Biochemist: What catches my eye on this target, a DUF309 domain-containing protein from a Leptospiraceae bacterium, is a phenylalanine at the binding site, with two asparagines just before it and charged residues on the helices around it. We have a three-helix minibinder to put against it.
Target sequence: MQGGDQSPIPRPSPFELERFARAINAQQFYEAHEILEEAWIALGRPRPSFVQGLVQLAAGLEQLKRNNTFGARTLTQRGLENCSLDPSGLPGPAYRFLQEMKEYAEAGFQGPYPEIRHETSSD
Starting binder sequence: MSIAFFRQLSNEQLKKAFAQLKKSFDEVLEEIEEGPSSLSKEEQFQAMTKLDEGMNMIEEILEERR

Folding the sequences together gives this model.
Amino acid sequence: MQGGDQSPIPRPSPFELERFARAINAQQFYEAHEILEEAWIALGRPRPSFVQGLVQLAAGLEQLKRNNTFGARTLTQRGLENCSLDPSGLPGPAYRFLQEMKEYAEAGFQGPYPEIRHETSSD
Amino acid sequence: MSIAFFRQLSNEQLKKAFAQLKKSFDEVLEEIEEGPSSLSKEEQFQAMTKLDEGMNMIEEILEERR
């Protein structure tokens, strides 16, 4: 054990995060939102939290897919703020995704949707 | 609400309507983020779509009247 009274930040399982990433990459943002919202609820709905941030980013992308500019902007800003609290919940591709989301929002949501790219492409 | 309805309003009435729409939008958004009221997620997203549409219509009219 870690041997301390460390303030733990509850996190989704690696399996839940992988399901989230696949949904994001398939542009199924409503489904991505549901996957991690269920995980967030099971964790006791920690607020603020990294997992809440991912839920908000998925909701923001869904709003953008529905052409809802106020929703996309607000949810993405809040999601990025919450994800900055502890960005270690996903591996390197997830960190890259957060940077792409930040750049995407700063550019006014122009171009293709950000993706969570795995490190392997030849399998 | 239709854009025709909003076009009948003064600029002051439009700004007040925008503030009311924004408040309703923030309430739905908080419900989505809190997760306690997840009885109909699709209805929450659809409500935000309608509110977003209304706010965009008001902004378009106000810009047109500048």

Structural biologist: That phenylalanine is the target's F70. In the starting model, F18 on the binder's helix 2 and M55, N56 and E59 on its helix 3 all pack against it. Nearer the start of helix 3, the binder's F45 lies on the target's Y30, A59, E62 and R66, while K41 pairs with the target's E37. Everything here, structures and binding outcomes alike, is estimated by computation; nothing has been measured.

Biochemist: Then the starting design is our first baseline. Step one is N56Q, on helix 3, where N56 packs on the target's F70. If N56Q were adopted, would it be worth keeping for its predicted binding?

Structural biologist: Yes, predicted binding improves, so Q56 joins the baseline. It still packs on F70 and adds a hydrogen bond to the backbone of the target's N67. The likely reason is length: glutamine carries the same amide as asparagine on a longer arm.

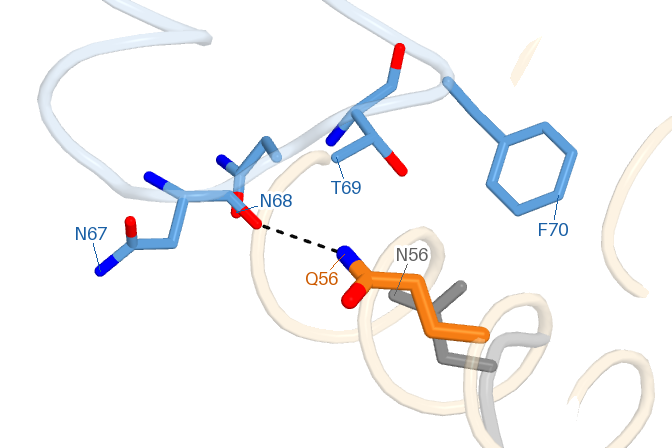
N56Q beside the target's N67, N68, T69 and F70, with the old side chain in gray, the new one in orange and the target's residues in blue. These views use one predicted model apiece and draw its polar contacts as dashes; the text goes by what most predictions agree on, which may be fewer bonds.

Biochemist: The next step joins two swaps, E34T+F45T. E34, at the end of helix 2, lies only loosely against the target's R45 and R47. F45 packs on the target's Y30, E62 and R66. Is this variant predicted to be a poorer binder than the baseline?

Structural biologist: Yes, far poorer by prediction, so the baseline stands. The model can't place either threonine reliably against the target, so there are no new contacts to trust. Threonine is much smaller than phenylalanine and lacks glutamate's charge, so both sites probably lose something, but the pair doesn't say which loss matters more.

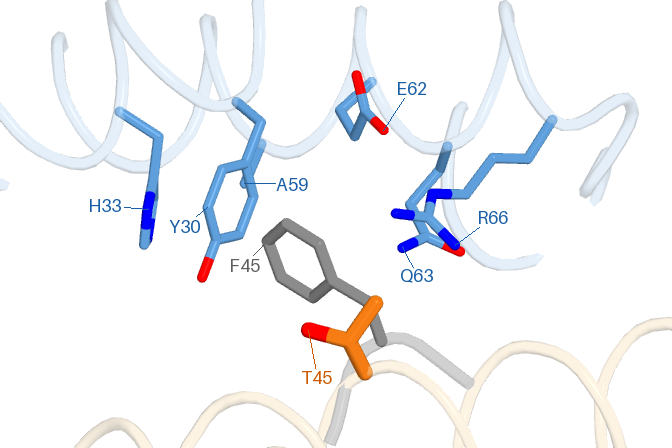
F45T, with the target's Y30, H33, A59, E62, Q63 and R66.

Biochemist: Now F45P+E59W. F45 has the contacts I just listed, and E59, farther down helix 3, packs on the target's F70. What happens to predicted binding if we go with both?

Structural biologist: It gets weaker, the model says, and the baseline stays. P45 touches only the target's R66, while W59 still packs on F70. The binder's K41 also loses the target's H33, and E42 loses its salt bridge with R66. Proline tends to disrupt helices, which may be part of it, though the swaps weren't separated.

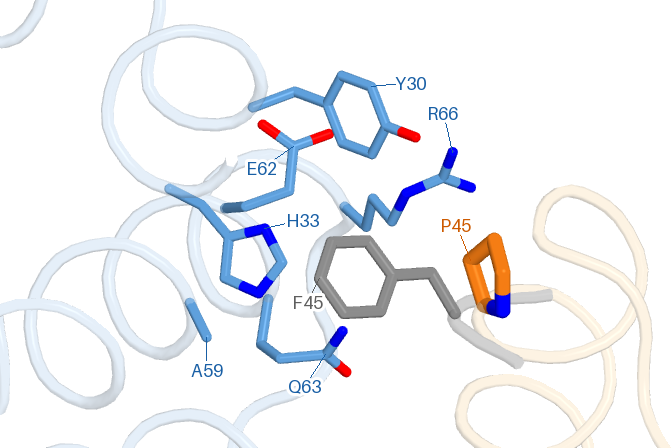
F45P, with the target's Y30, H33, A59, E62, Q63 and R66.

Biochemist: Back to helix 2 for E34F alone, where E34 sits loosely by the target's R45 and R47. Does the prediction make it a stronger or a weaker candidate?

Structural biologist: Neither; it's predicted to be about equivalent, and the baseline keeps E34. F34 packs on the target's R47. Perhaps the ring's added contact roughly offsets the lost negative charge.

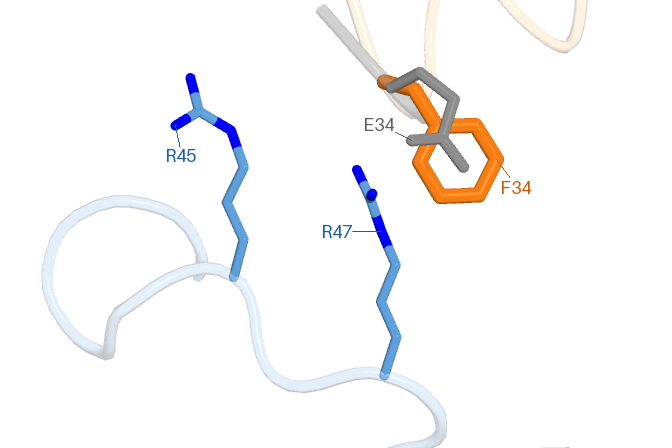
E34F, with the target's R45 and R47.

Biochemist: Next is E53Q, on helix 3. E53 has no steady contact with the target. Is the variant predicted to bind more weakly than the baseline, or more strongly?

Structural biologist: More strongly, according to the prediction, so Q53 is carried forward. It has no steady target contact either. The swap removes a negative charge, but the contacts don't explain the gain.

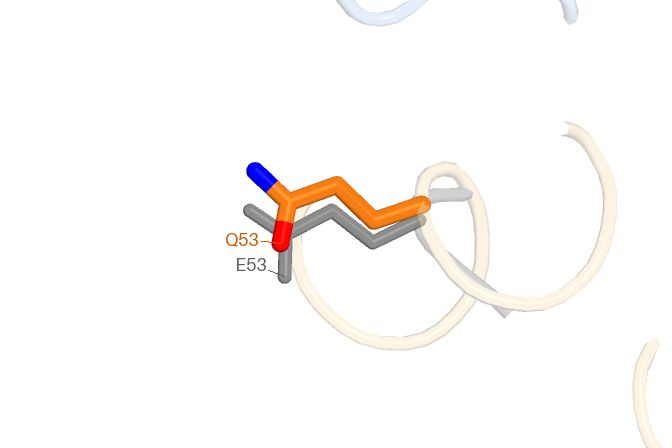
E53Q, where no target residue is close enough to be drawn.

Biochemist: This step is F45E+R66Q, and both are binder residues. F45 packs on the target's Y30, E62 and R66; the binder's own R66, at its very end, touches nothing steadily. True or false: the variant is predicted to bind less tightly than the baseline?

Structural biologist: False; it's predicted to bind more tightly, and both swaps stay. E45 forms a salt bridge with the target's R66 and a hydrogen bond with its Q63. Meanwhile E42 gives up its own salt bridge with that arginine, and K41 shifts from the target's E37 to its E34. Opposite charges probably make E45 welcome, but the binder's R66Q came along, so the credit is shared.

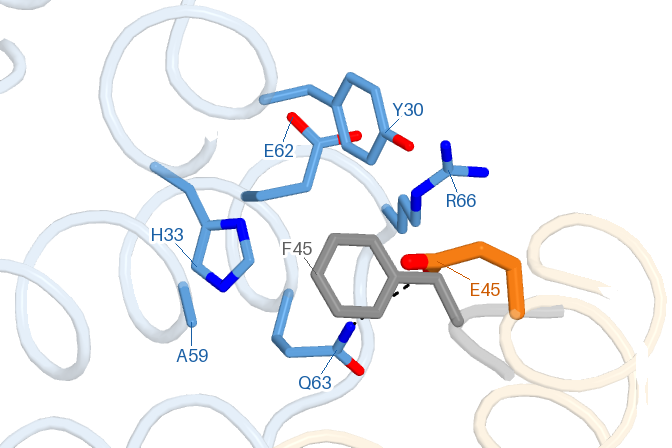
F45E, with the target's Y30, H33, A59, E62, Q63 and R66.

Biochemist: M55F puts an aromatic ring where M55, on helix 3, packs on the target's F70. Going by predicted binding, would it be worth keeping?

Structural biologist: No, predicted binding declines, and M55 stays. F55 still packs on F70, but contacts nearby rearrange: E33 loses its salt bridge with the target's R78, D26 picks one up, and Q56 lets go of the target's T69. A bulkier, stiffer ring may simply fit less well among its neighbors.

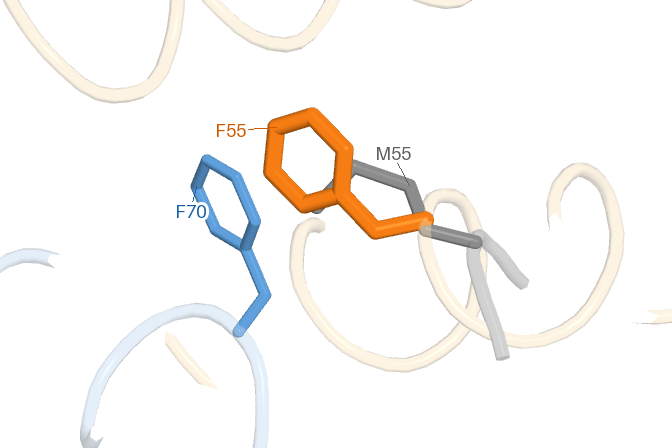
M55F, with the target's F70.

Biochemist: Now Q56S. In the baseline, Q56 hydrogen-bonds to the target's T69 and to the backbone of N67, and packs on T69 and F70. Is the serine variant predicted to be a poorer binder?

Structural biologist: Yes, much poorer by prediction, and Q56 remains. S56 only grazes the target's T69 and F70, and both hydrogen bonds are gone. Serine is probably too short to do glutamine's job here.

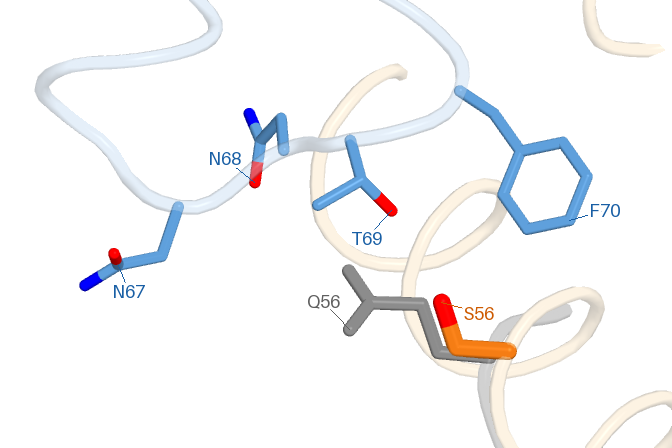
Q56S, with the target's N67, N68, T69 and F70.

Biochemist: K41D reverses a charge. K41, early in helix 3, has a salt bridge with the target's E34. What happens to predicted binding with the aspartate?

Structural biologist: It gets far weaker in the prediction, so K41 stays. The model finds no dependable placement for this variant, so D41's contacts can't be read. An acid facing the target's E34 and E37 would likely be repelled.

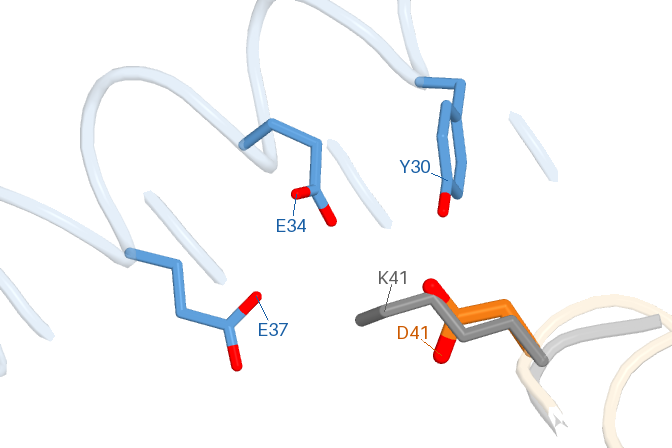
K41D, laid onto the earlier design's pose, with the target's Y30, E34 and E37.

Biochemist: Position 45 again, with E45Y. E45 has its salt bridge with the target's R66 and its hydrogen bond to Q63. Does the prediction make tyrosine a stronger or a weaker candidate?

Structural biologist: Stronger, by the prediction, and Y45 enters the baseline. It packs on the target's Y30, H33, E62, Q63 and R66, and hydrogen-bonds to H33. K41 now packs on H33 and E34 and pairs with E37 again, though Q56 loses its hydrogen bond to T69. A broad ring with a polar hydroxyl seems to suit this mixed patch.

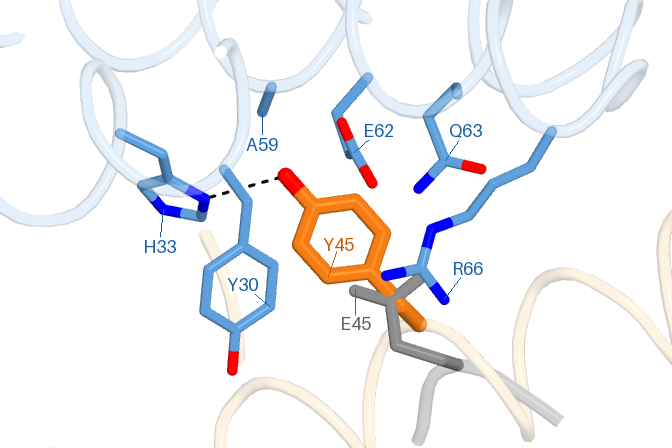
E45Y, with the target's Y30, H33, A59, E62, Q63 and R66.

Biochemist: Then Y45F tests that hydroxyl. Y45 has the five packing partners and the hydrogen bond to the target's H33. Is Y45F predicted to bind more weakly than the baseline, or more strongly?

Structural biologist: Much more weakly, by the prediction, so Y45 holds its place. F45 still packs on the target's Y30, H33, E62 and R66, but loses Q63 and the hydrogen bond. K41 also stops packing on E34. Since the two side chains differ only by the hydroxyl, its loss is the likely cause.

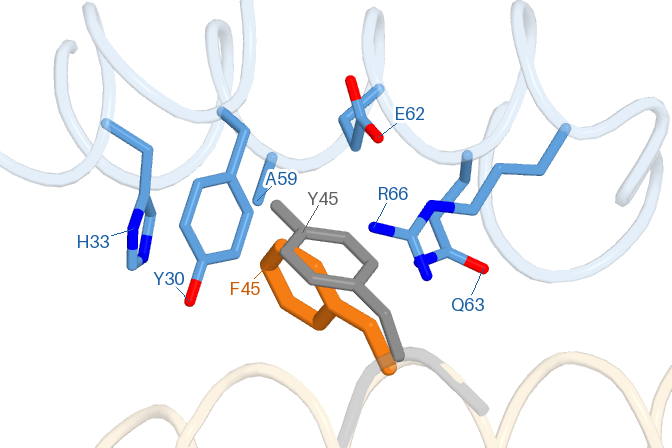
Y45F, with the target's Y30, H33, A59, E62, Q63 and R66.

Biochemist: The next step is E42A+Y45F. E42 has a salt bridge with the target's R66, and its backbone hydrogen-bonds to Y30. Y45 is as before. True or false: this variant is predicted to bind less tightly than the baseline?

Structural biologist: True, and by a wide margin in the prediction; the baseline is unchanged. A42 keeps the backbone hydrogen bond but has no charge for R66, and F45 loses the same contacts as before. Y45F alone is already predicted to fare far worse, so E42A's own effect stays unknown.

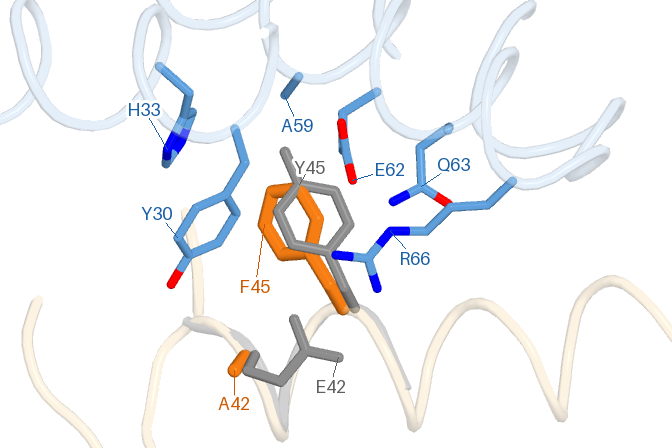
Y45F and E42A, with the target's Y30, H33, A59, E62, Q63 and R66.

Biochemist: K41R keeps the positive charge. K41 packs on the target's Y30, H33 and E34, and pairs with E37. Is the swap worth keeping for its predicted binding?

Structural biologist: Not especially; predicted binding barely changes, and the baseline keeps lysine. R41 packs on the same three residues and forms salt bridges with both E34 and E37. Like charge probably does a like job, and the extra pairing brings no clear gain.

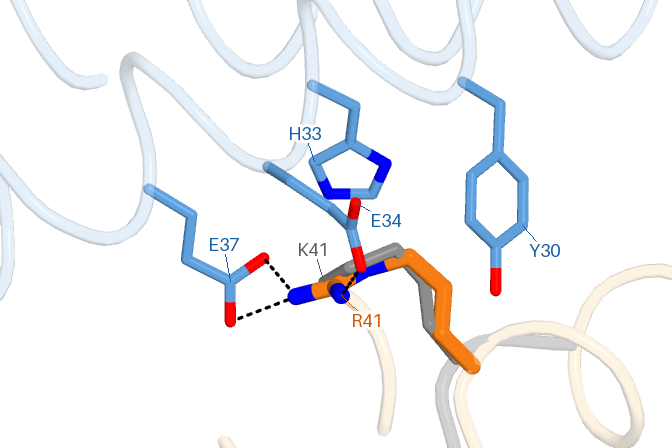
K41R, with the target's Y30, H33, E34 and E37.

Biochemist: Q46D is next door to Y45 on helix 3. Q46 only brushes the target's R66. Is the variant predicted to be a poorer binder than the baseline?

Structural biologist: No, a roughly equivalent one by prediction, and Q46 stays. D46 gains a salt bridge with the target's R66, as opposite charges would suggest. But E42 already pairs with that arginine, so a second acid may add little.

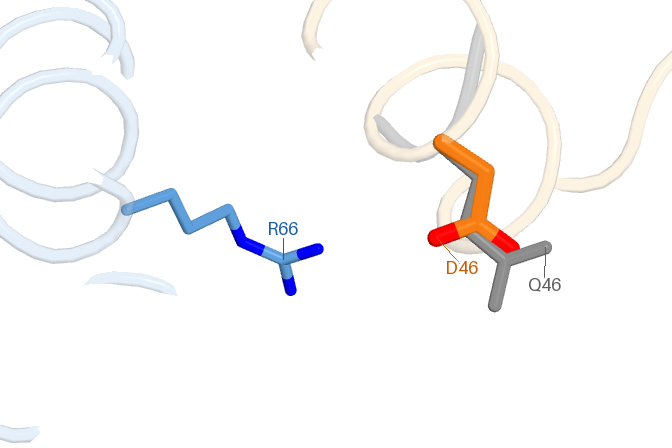
Q46D, with the target's R66.

Biochemist: Now E30D+K41R. E30, on helix 2, has no steady target contact, and K41 has the partners we've covered. What happens to predicted binding if we take both?

Structural biologist: Nothing much; it's predicted to be roughly unchanged, so neither is adopted. D30 comes only loosely near the target's R78, and R41 again pairs with E34 and E37. E34 on the binder loses its salt bridge with the target's R47. Both swaps preserve charge, which may be why so little moves.

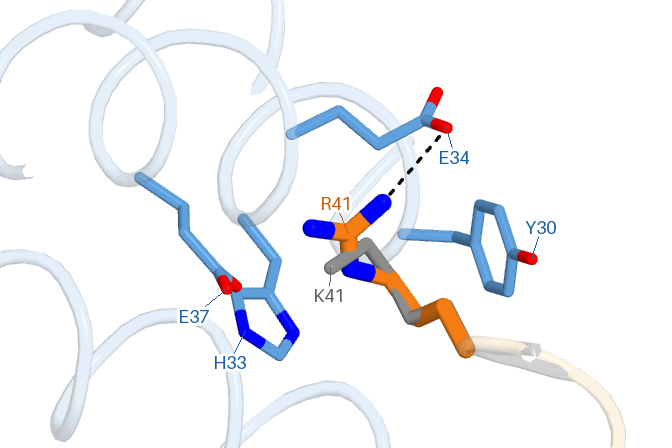
K41R, with the target's Y30, H33, E34 and E37.

Biochemist: F25L is on helix 2, where F25 packs on the target's F70 and G71. A stronger candidate by prediction, or a weaker one?

Structural biologist: Neither, as far as the prediction can tell, and F25 stays. L25 keeps F70 but leaves G71. The binder's E30 gains a salt bridge with the target's R78, while E34 loses the one with R47. Leucine is also greasy, which is probably enough here.

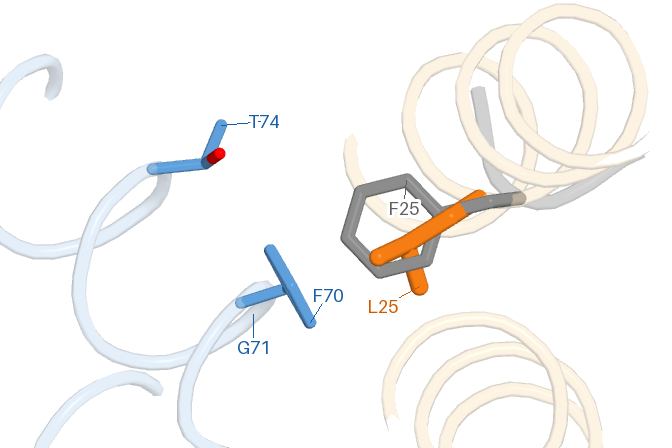
F25L, with the target's F70, G71 and T74.

Biochemist: Next, L29I+Y45F. L29, on helix 2, packs on the target's T74 and L75, and Y45 has its usual partners. Is the pair predicted to be weaker than the baseline, or stronger?

Structural biologist: Weaker, by the prediction, and the baseline holds. I29 keeps the target's L75 but drops T74. F45 keeps Y30, E62 and R66, but loses H33 and Q63. The missing hydroxyl is a likely contributor, since Y45F by itself is predicted to hurt; L29I can't be judged from this pair.

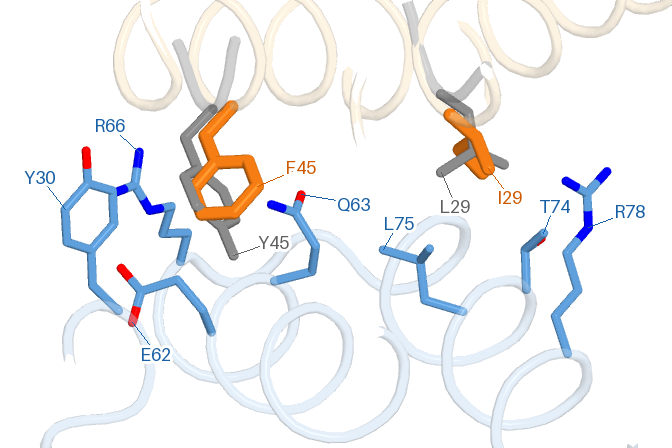
Y45F and L29I, with the target's Y30, E62, Q63, R66, T74, L75 and R78.

Biochemist: And G35D+Y45K? G35, in the loop after helix 2, hydrogen-bonds through its backbone to the target's R45. Y45 packs and hydrogen-bonds as before. True or false: the variant is predicted to bind less tightly than the baseline?

Structural biologist: True, and far less tightly in the prediction, so neither swap is kept. The binder is modelled in a different pose, with D35 loosely near the target's Y30 and H33, and K45 near N67 and N68. Lysine lacks tyrosine's ring, which may matter, but the two swaps can't be told apart.

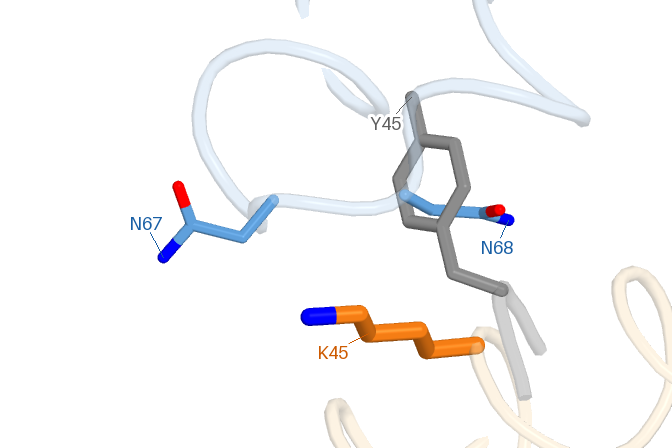
Y45K, with the old binder laid onto the new pose and the target's N67 and N68 drawn.

Biochemist: So which design comes out on top?

Structural biologist: The baseline that took in E45Y. Relative to the start it carries F45Y, E53Q, N56Q and the binder's R66Q, and it's predicted to bind far better than the starting design.
Final binder sequence: MSIAFFRQLSNEQLKKAFAQLKKSFDEVLEEIEEGPSSLSKEEQYQAMTKLDQGMQMIEEILEERQ

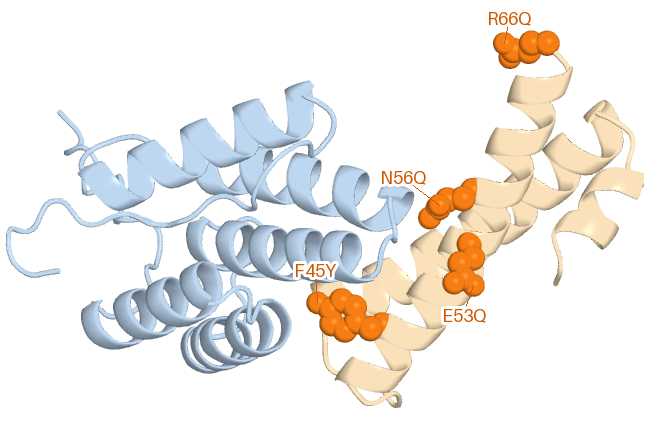
The whole final complex, with the target in pale blue, the binder in pale orange and the side chains that differ from the start as orange spheres.

Biochemist: What does this target want from a binder, then?

Structural biologist: Three helix 3 positions stand out in the predictions. Position 45 favors tyrosine, an aromatic ring with a hydroxyl, against the target's Y30, H33, E62, Q63 and R66. Glutamate there was a predicted improvement on phenylalanine, though it arrived with another swap. Position 41 favors a positive charge facing the target's E34 and E37; lysine and arginine look interchangeable. Position 56 favors a long amide that reaches the backbone of N67 while covering F70.

Biochemist: And around F70 itself?

Structural biologist: Mostly greasy side chains, chosen for fit. At position 55 the predictions favor methionine over phenylalanine, while position 25 tolerates either phenylalanine or leucine. Away from F70, position 34 accepts glutamate or phenylalanine near the target's R47, so that salt bridge looks optional.

Biochemist: What should a designer avoid?

Structural biologist: The predictions disfavor an acid at 41, a short side chain at 56, and losing the hydroxyl at 45. Threonine, proline and lysine at 45 also appear only in variants predicted to fare worse, each alongside another swap, so those warnings are softer. Nor should anyone just count salt bridges: a new one to the target's R66 from position 46 brings no predicted gain. And E53Q is a reminder that a swap can help in the prediction without any contact to explain it.